# Binding the strand and helical face of a bacterial excisionase

A phenylalanine near the end of a short helix marks this site on a bacterial excisionase (Xis), a DNA-binding protein. Nearby are a strand available for pairing and a helix lined with methionine and leucine.

Target: MSTLTNEPLITPPATPEESELARESSRLLAACIGRGKTARLRVIDSDGEIEVPVQALRMLVDILNNMAAGNAVSLVPIHAELTTQQTADFLNVSRPHVVGLLERGELPHHKVGTHRRVYFRDLMTYMSAQLANSKARLTELAQQAQEQGFY

Starting minibinder, 73 residues: MFLIAERHLRDKDGRVLARAIYAREDGELHVFISVSPDEPERFDRIEDVPESVPPEVREFARAALEFAERLRR

Computed backbone of the complex, before any changes:
């Protein structure tokens, strides 16, 4: 059992009641977020106002929207580290597939003792790069087909 | 901090047929749709999804992308 520090938190999907409440709450809250960097909140039956960064409210709106959709939600620290198995689970591929990526240098990794670790940030970068490469290939294939279409 | 959300399409045996991951960082939303296990390819547009996928997988991907558009607004 490797370290469990920096593991992503996983929350179960919302119940039907939580989903319904989240749907209405997210819509109303999103409508209240303005153009500024902060927002003021007043809690019913409380004195004074609380000033919060708009980004925190946008994160709450994201959480509520996903709860309303029945999606599982996780908050992952920016410096989170994953094992090869956790990386495989996230990518929905086999562990040997991930080991291959690490050995070819396609996904950066480091070692803690004898165990390989992947920064979550690097995993996200890898996924974004992979998506961008797929789009470029599809564009190239479409251009080739167009050039050959009325031969 | 990353906010990660996910949803799955499963068959009657509970196997994951397709998966959508929504990842928010600093206000930017990234969407990754997987239409088969053990394939590294990911999609964020319905026109990029292979036409060979089963209809239920294509509909899952369409719905997931529509949800992403609502998150971007």

Every structure and binding effect here is computed, and none of these binders has been made or assayed.

The binder's first strand pairs with target A72, S74 and V76 through backbone hydrogen bonds. Its second and third strands cover target F90 and the helix carrying M124, M127 and L131. Mutations always refer to the binder, and each candidate is compared with the running best, initially the starting design.

## The end of strand 1 and the long loop

The first candidate combines R7Y and P40L. Binder R7 hydrogen-bonds to target N71 and the backbone of A69, while P40 rests against target H97. The result is a large predicted loss, with no reliable placement of the binder. Tyrosine probably cannot reproduce arginine's flexible reach and hydrogen bonding, though either mutation could contribute.

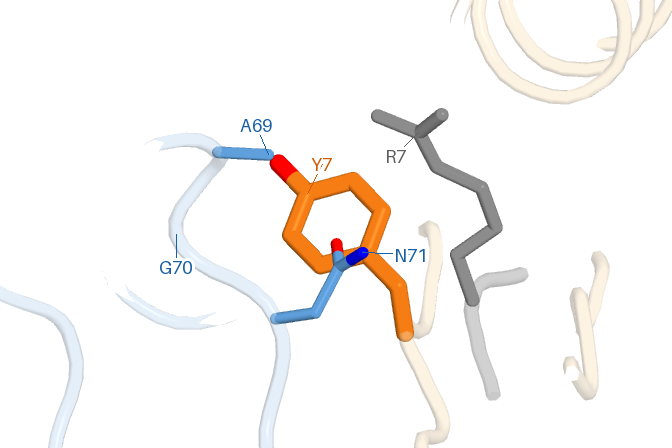
R7Y beside target A69, G70 and N71, with the old side chain gray, the new one orange and target residues blue. These views use one predicted model apiece and draw its polar contacts as dashes; a bond that most other predictions lack is treated as absent in the text.

P40L alone, again replacing the proline next to target H97, is predicted to diminish binding. The leucine reaches target L91 and M127, but binder R42 loses its hydrogen bond to the L91 backbone, and F32 and D44 leave L131. Proline may hold this loop in a useful shape. The milder outcome also suggests that R7Y added to the previous damage.

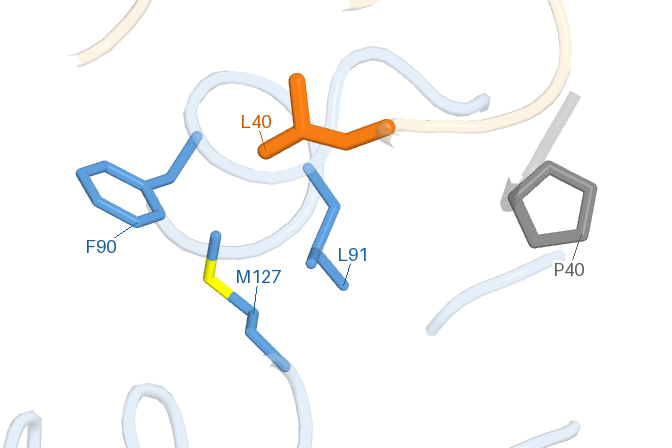
P40L near target F90, L91 and M127, with the old binder overlaid on the new pose.

Next come D44Y and R45Q. Binder D44 touches target L131 and forms a salt bridge with K135, a charge that R45 also approaches. Predicted binding is essentially unchanged. Y44 lies against target S134, R137 and L138, and Q45 meets L131 and S134. New packing and relief of charge repulsion may offset the lost salt bridge and other lost contacts.

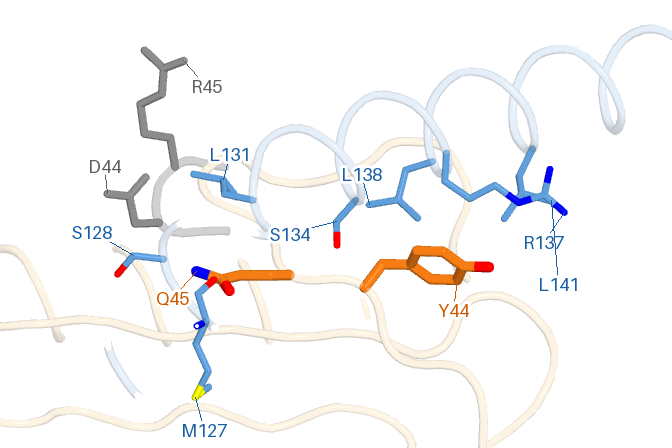
D44Y and R45Q near target L131, S134, R137 and L138, with the old binder overlaid on the new pose.

E41L with D44I replaces a glutamate that has no consistent partner and the aspartate paired with target K135. The modelled interaction gets weaker. L41 finds target M127, but I44 makes no lasting contact, and binder R7 loses its bond to N71. Plausibly, the salt bridge is given up for too little.

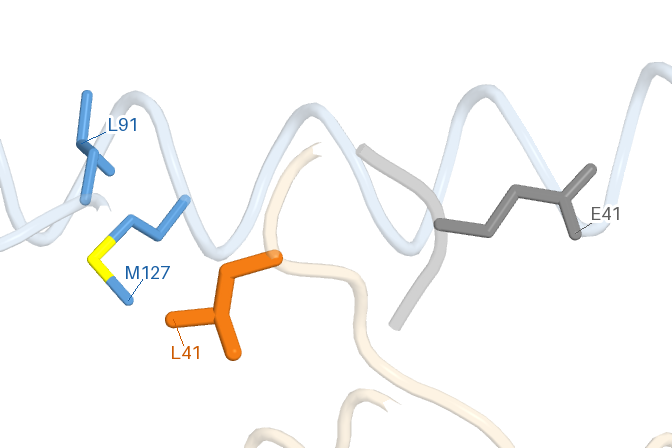
E41L near target L91 and M127, with the old binder overlaid on the new pose.

## The sheet and its flanking contacts

F2Y arrives with D44E. Binder F2 bonds to target V76 through its backbone and nestles among I78, F120, R121 and M124; D44 pairs with K135. Predicted binding falls sharply, and the complex has no dependable arrangement. A hydroxyl may suit this largely nonpolar pocket poorly, but the longer acid could also be responsible.

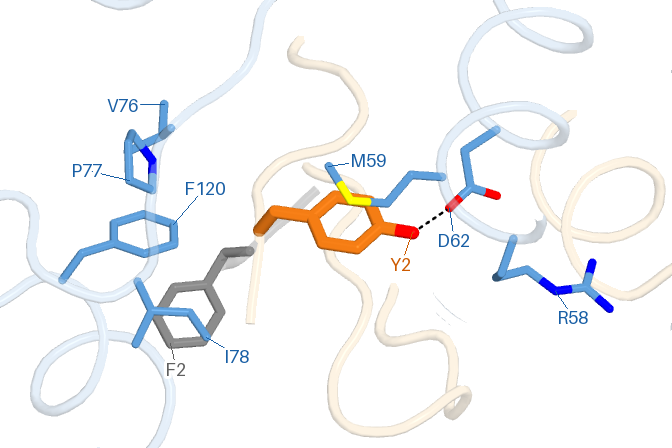
F2Y with target V76, P77, I78 and F120.

Another candidate takes the same pocket ring out with F2M and adds D48I, where binder D48 touches target L138. This gives a predicted loss. M2 keeps the backbone bond and reaches target F120 and M124, but not I78 or R121, while I48 still meets L138. A flexible chain probably fills the pocket less fully than a ring.

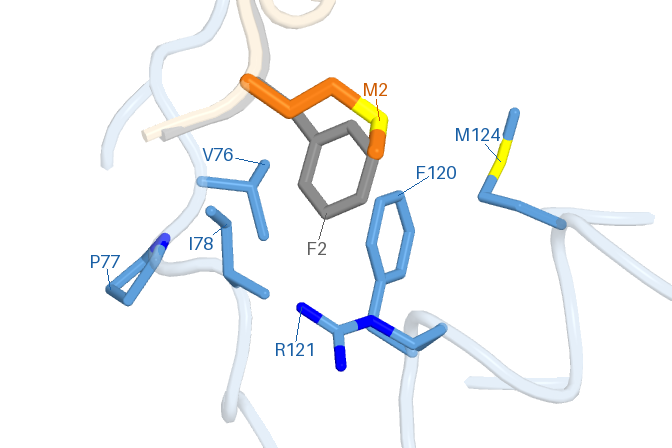
F2M among target V76, I78, F120, R121 and M124.

R7F and F67V alter the arginine bonded to target A69 and N71 and the binder helix residue lying over N65, N66 and A69. Together they are predicted to diminish binding greatly, leaving the binder's position uncertain. As with R7Y, an aromatic ring displaces arginine's hydrogen-bond donors, although shrinking F67 may matter as well.

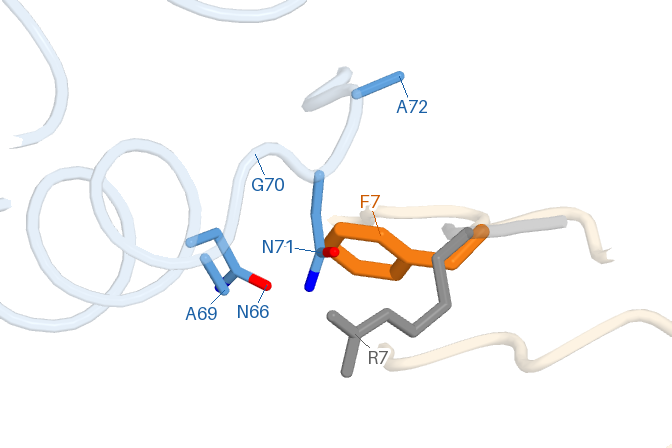
R7F near target A69, G70 and N71, with the variant overlaid on the earlier pose.

R24Q removes the charge that pairs with target D62, and the accompanying S34F enlarges a serine with no regular contact. The modelled interaction weakens. Q24 only grazes D62. F34 settles against target L91 and N92, but binder R19 stops packing against F90 and R42 loses its bond to L91. The lost salt bridge or crowding by the ring could explain it.

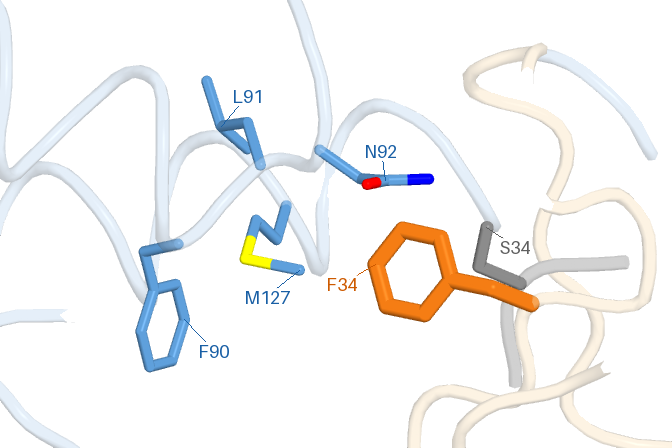
S34F beside target F90, L91, N92 and M127.

F2L with D48V changes the ring in the target F120 pocket and the aspartate beside L138. A predicted loss follows. L2 contacts target V76, I78 and F120 but misses R121 and M124. V48 loses L138, and the binder D44 salt bridge disappears. Incomplete pocket filling is again plausible, though both mutations give up contacts.

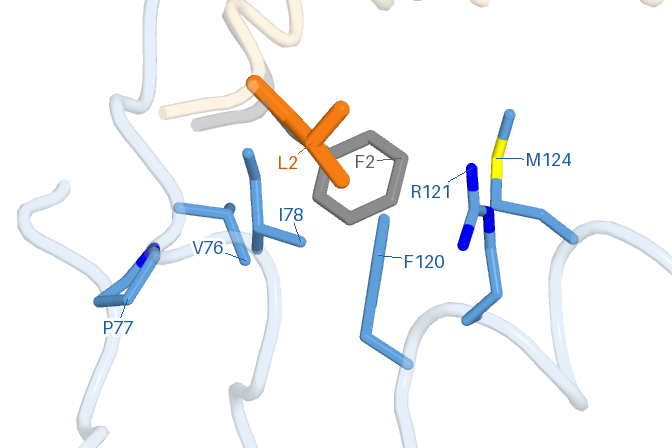
F2L among target V76, I78, F120, R121 and M124.

F2R and F32E replace that pocket ring and the one covering target M124, M127 and L131. The modelled interaction becomes far weaker, and no trustworthy complex emerges. Both mutations put charges against nonpolar surfaces, where shedding water is likely to be costly.

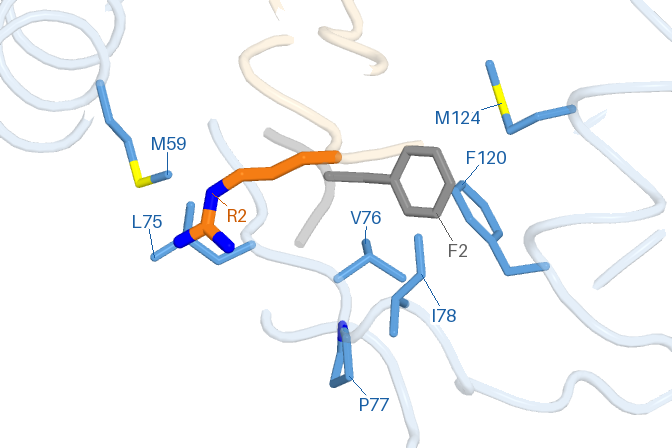
F2R near target V76, I78, F120 and M124, with the variant overlaid on the earlier pose.

## Strands 2 and 3

E25H changes a glutamate that just brushes target I78. It is predicted to boost binding and becomes the running best. H25 lies against I78, although binder A23 loses contact with M124. A mostly neutral ring probably makes a better neighbor for isoleucine than a carboxylate does.

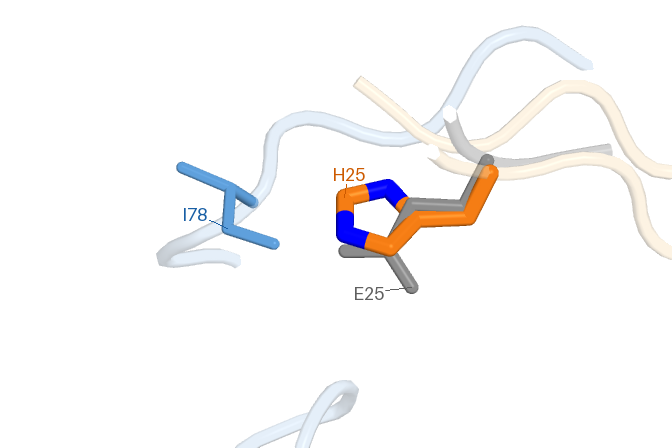
E25H next to target I78.

With H25 carried forward, R19L replaces an arginine that lies against target F90 and hydrogen-bonds to its backbone. The predicted loss is large, and the binder cannot be placed with confidence. Leucine is hydrophobic, but its side chain donates no hydrogen bonds. Arginine likely anchors the binder by reaching backbone oxygen exposed at the end of this target helix.

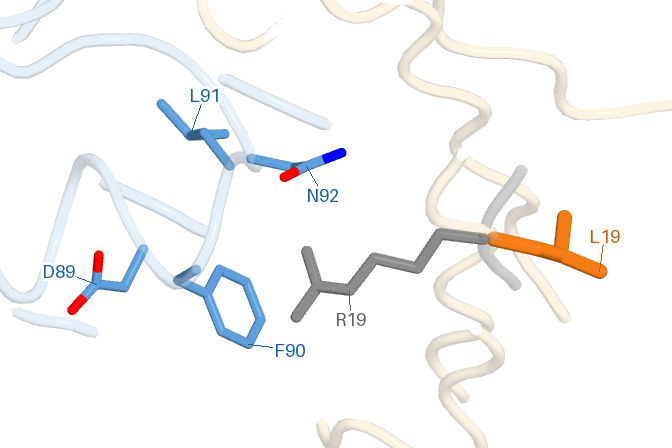
R19L near target D89, F90, L91 and N92, with the variant overlaid on the earlier pose.

F32V shrinks the ring that spans target M124, M127, S128 and L131 in the running best. Here the modelled interaction gets much weaker. V32 reaches only M127, and new contacts from binder A23 and H30 to M124 evidently do not compensate. This surface seems to need breadth as well as hydrophobicity.

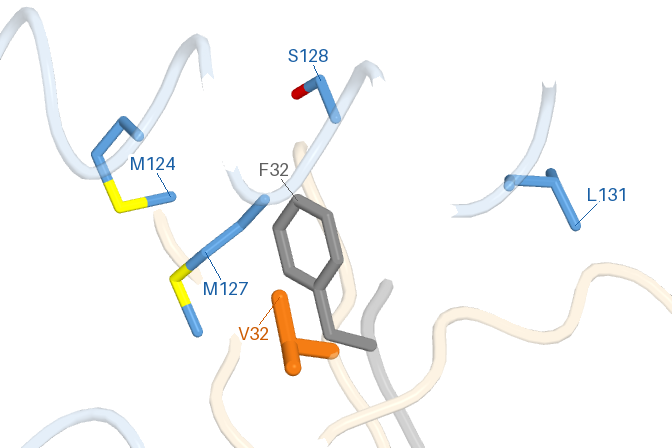
F32V facing target M124, M127, S128 and L131.

R19L returns with D44E, changing the binder's partners for target F90 and K135. A large predicted loss results, again without a credible bound arrangement. Because R19L does this alone, the candidate says little about glutamate at position 44.

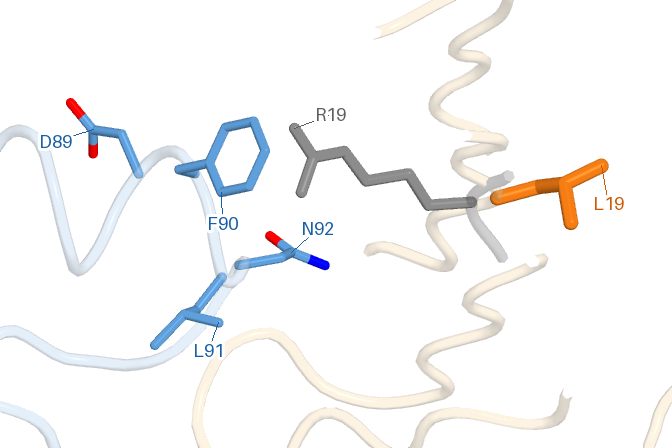
R19L by target D89, F90 and N92, with the variant overlaid on the earlier pose.

## The strand pairing and the rim

E6T is paired with R42F. Binder E6 makes a backbone bond with target A72, and R42 hydrogen-bonds to the L91 backbone. The pair yields a predicted gain and joins H25 in the running best. T6 keeps the strand bond, while F42 fits against target L91, M127, Q130 and L131. Binder R19 adds a bond to the D89 backbone, and R7 loses its bond to A69. The ring's packing is an appealing explanation, but threonine's preference for strands may help too.

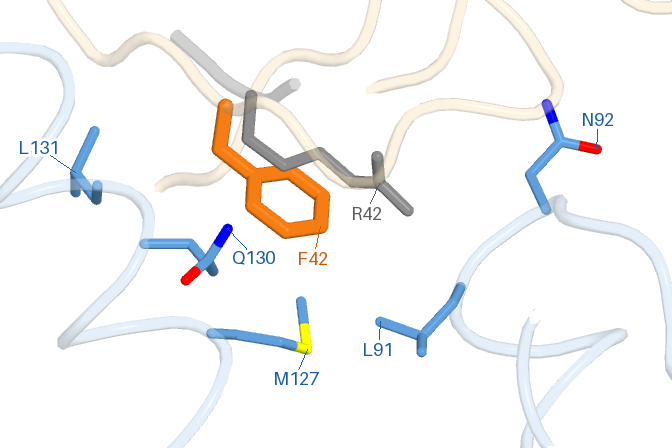
R42F among target L91, N92, M127, Q130 and L131.

R24H and E41T follow. Binder R24 pairs with target D62, and E41 now hydrogen-bonds to S134 and forms a salt bridge with R137. Modelled binding stays about level, so neither mutation is kept. H24 hydrogen-bonds to target D62 and N66, while T41 has no stable partner. Histidine's bonds may make up for the lost ionic pairs.

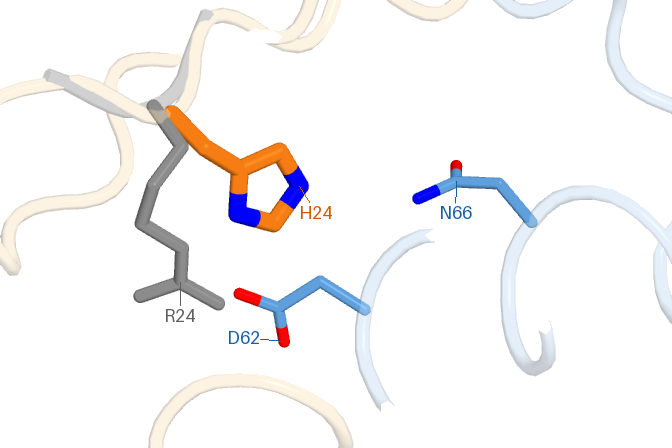
R24H with target D62 and N66.

I4Y replaces an isoleucine that bonds to the target S74 backbone and sits among V76, F90 and F120. It is predicted to diminish binding. Y4 retains all these contacts and adds packing against S74, so the contacts do not explain the result. A bulky, polar-tipped ring may simply fit less comfortably.

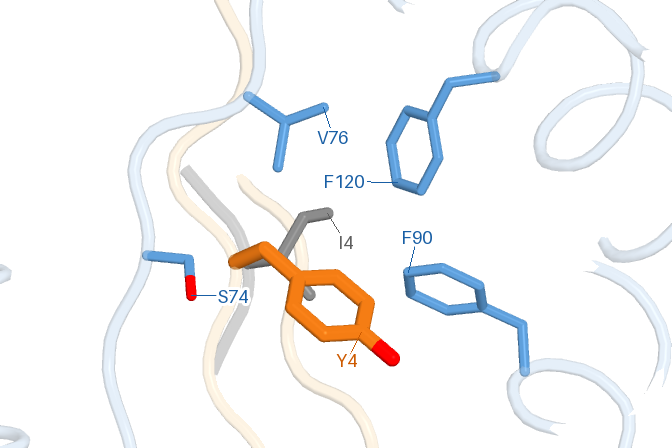
I4Y among target S74, V76, F90 and F120.

## The whole interface

The best design overall carries E6T, E25H and R42F, with a large predicted gain over the start and a confidently modelled interface. H25 no longer contacts target I78 consistently in this model, so the reason for its benefit remains tentative.

Final sequence: MFLIATRHLRDKDGRVLARAIYARHDGELHVFISVSPDEPEFFDRIEDVPESVPPEVREFARAALEFAERLRR

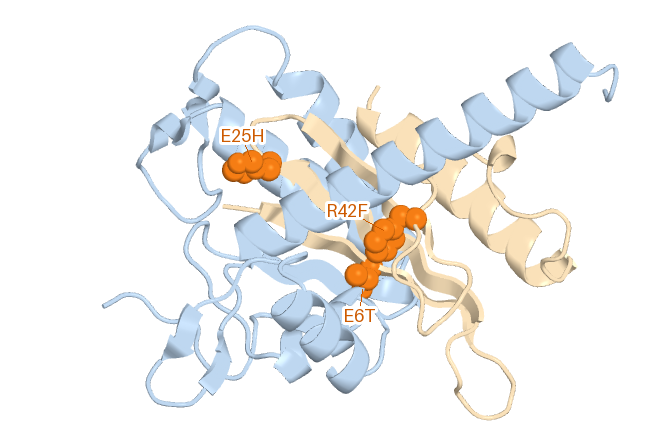
The final complex, with the target pale blue, the binder pale orange and the side chains that differ from the start as orange spheres.

## What this target wants

The predictions favor a binder strand paired with target A72, S74 and V76, with a compact hydrophobe at binder position 4 and phenylalanine at position 2 in the F120 pocket. Along the target's M124 to L131 helix, they favor broad rings: binder F32, and probably F42.

Binder R19, bonded to the target backbone at F90, is the best-supported polar anchor. The models also favor keeping P40, histidine over glutamate at 25 and, less certainly, R7 beside target N71. The evidence for positions 2 and 7 comes only from paired mutations.

Binder positions 24, 41, 44 and 45 look more adaptable, with salt bridges apparently expendable when other contacts replace them. The predictions argue against charges on the nonpolar patches, shrinking the central rings, enlarging I4 to tyrosine, and trading the R19 hydrogen bonds for hydrophobicity alone.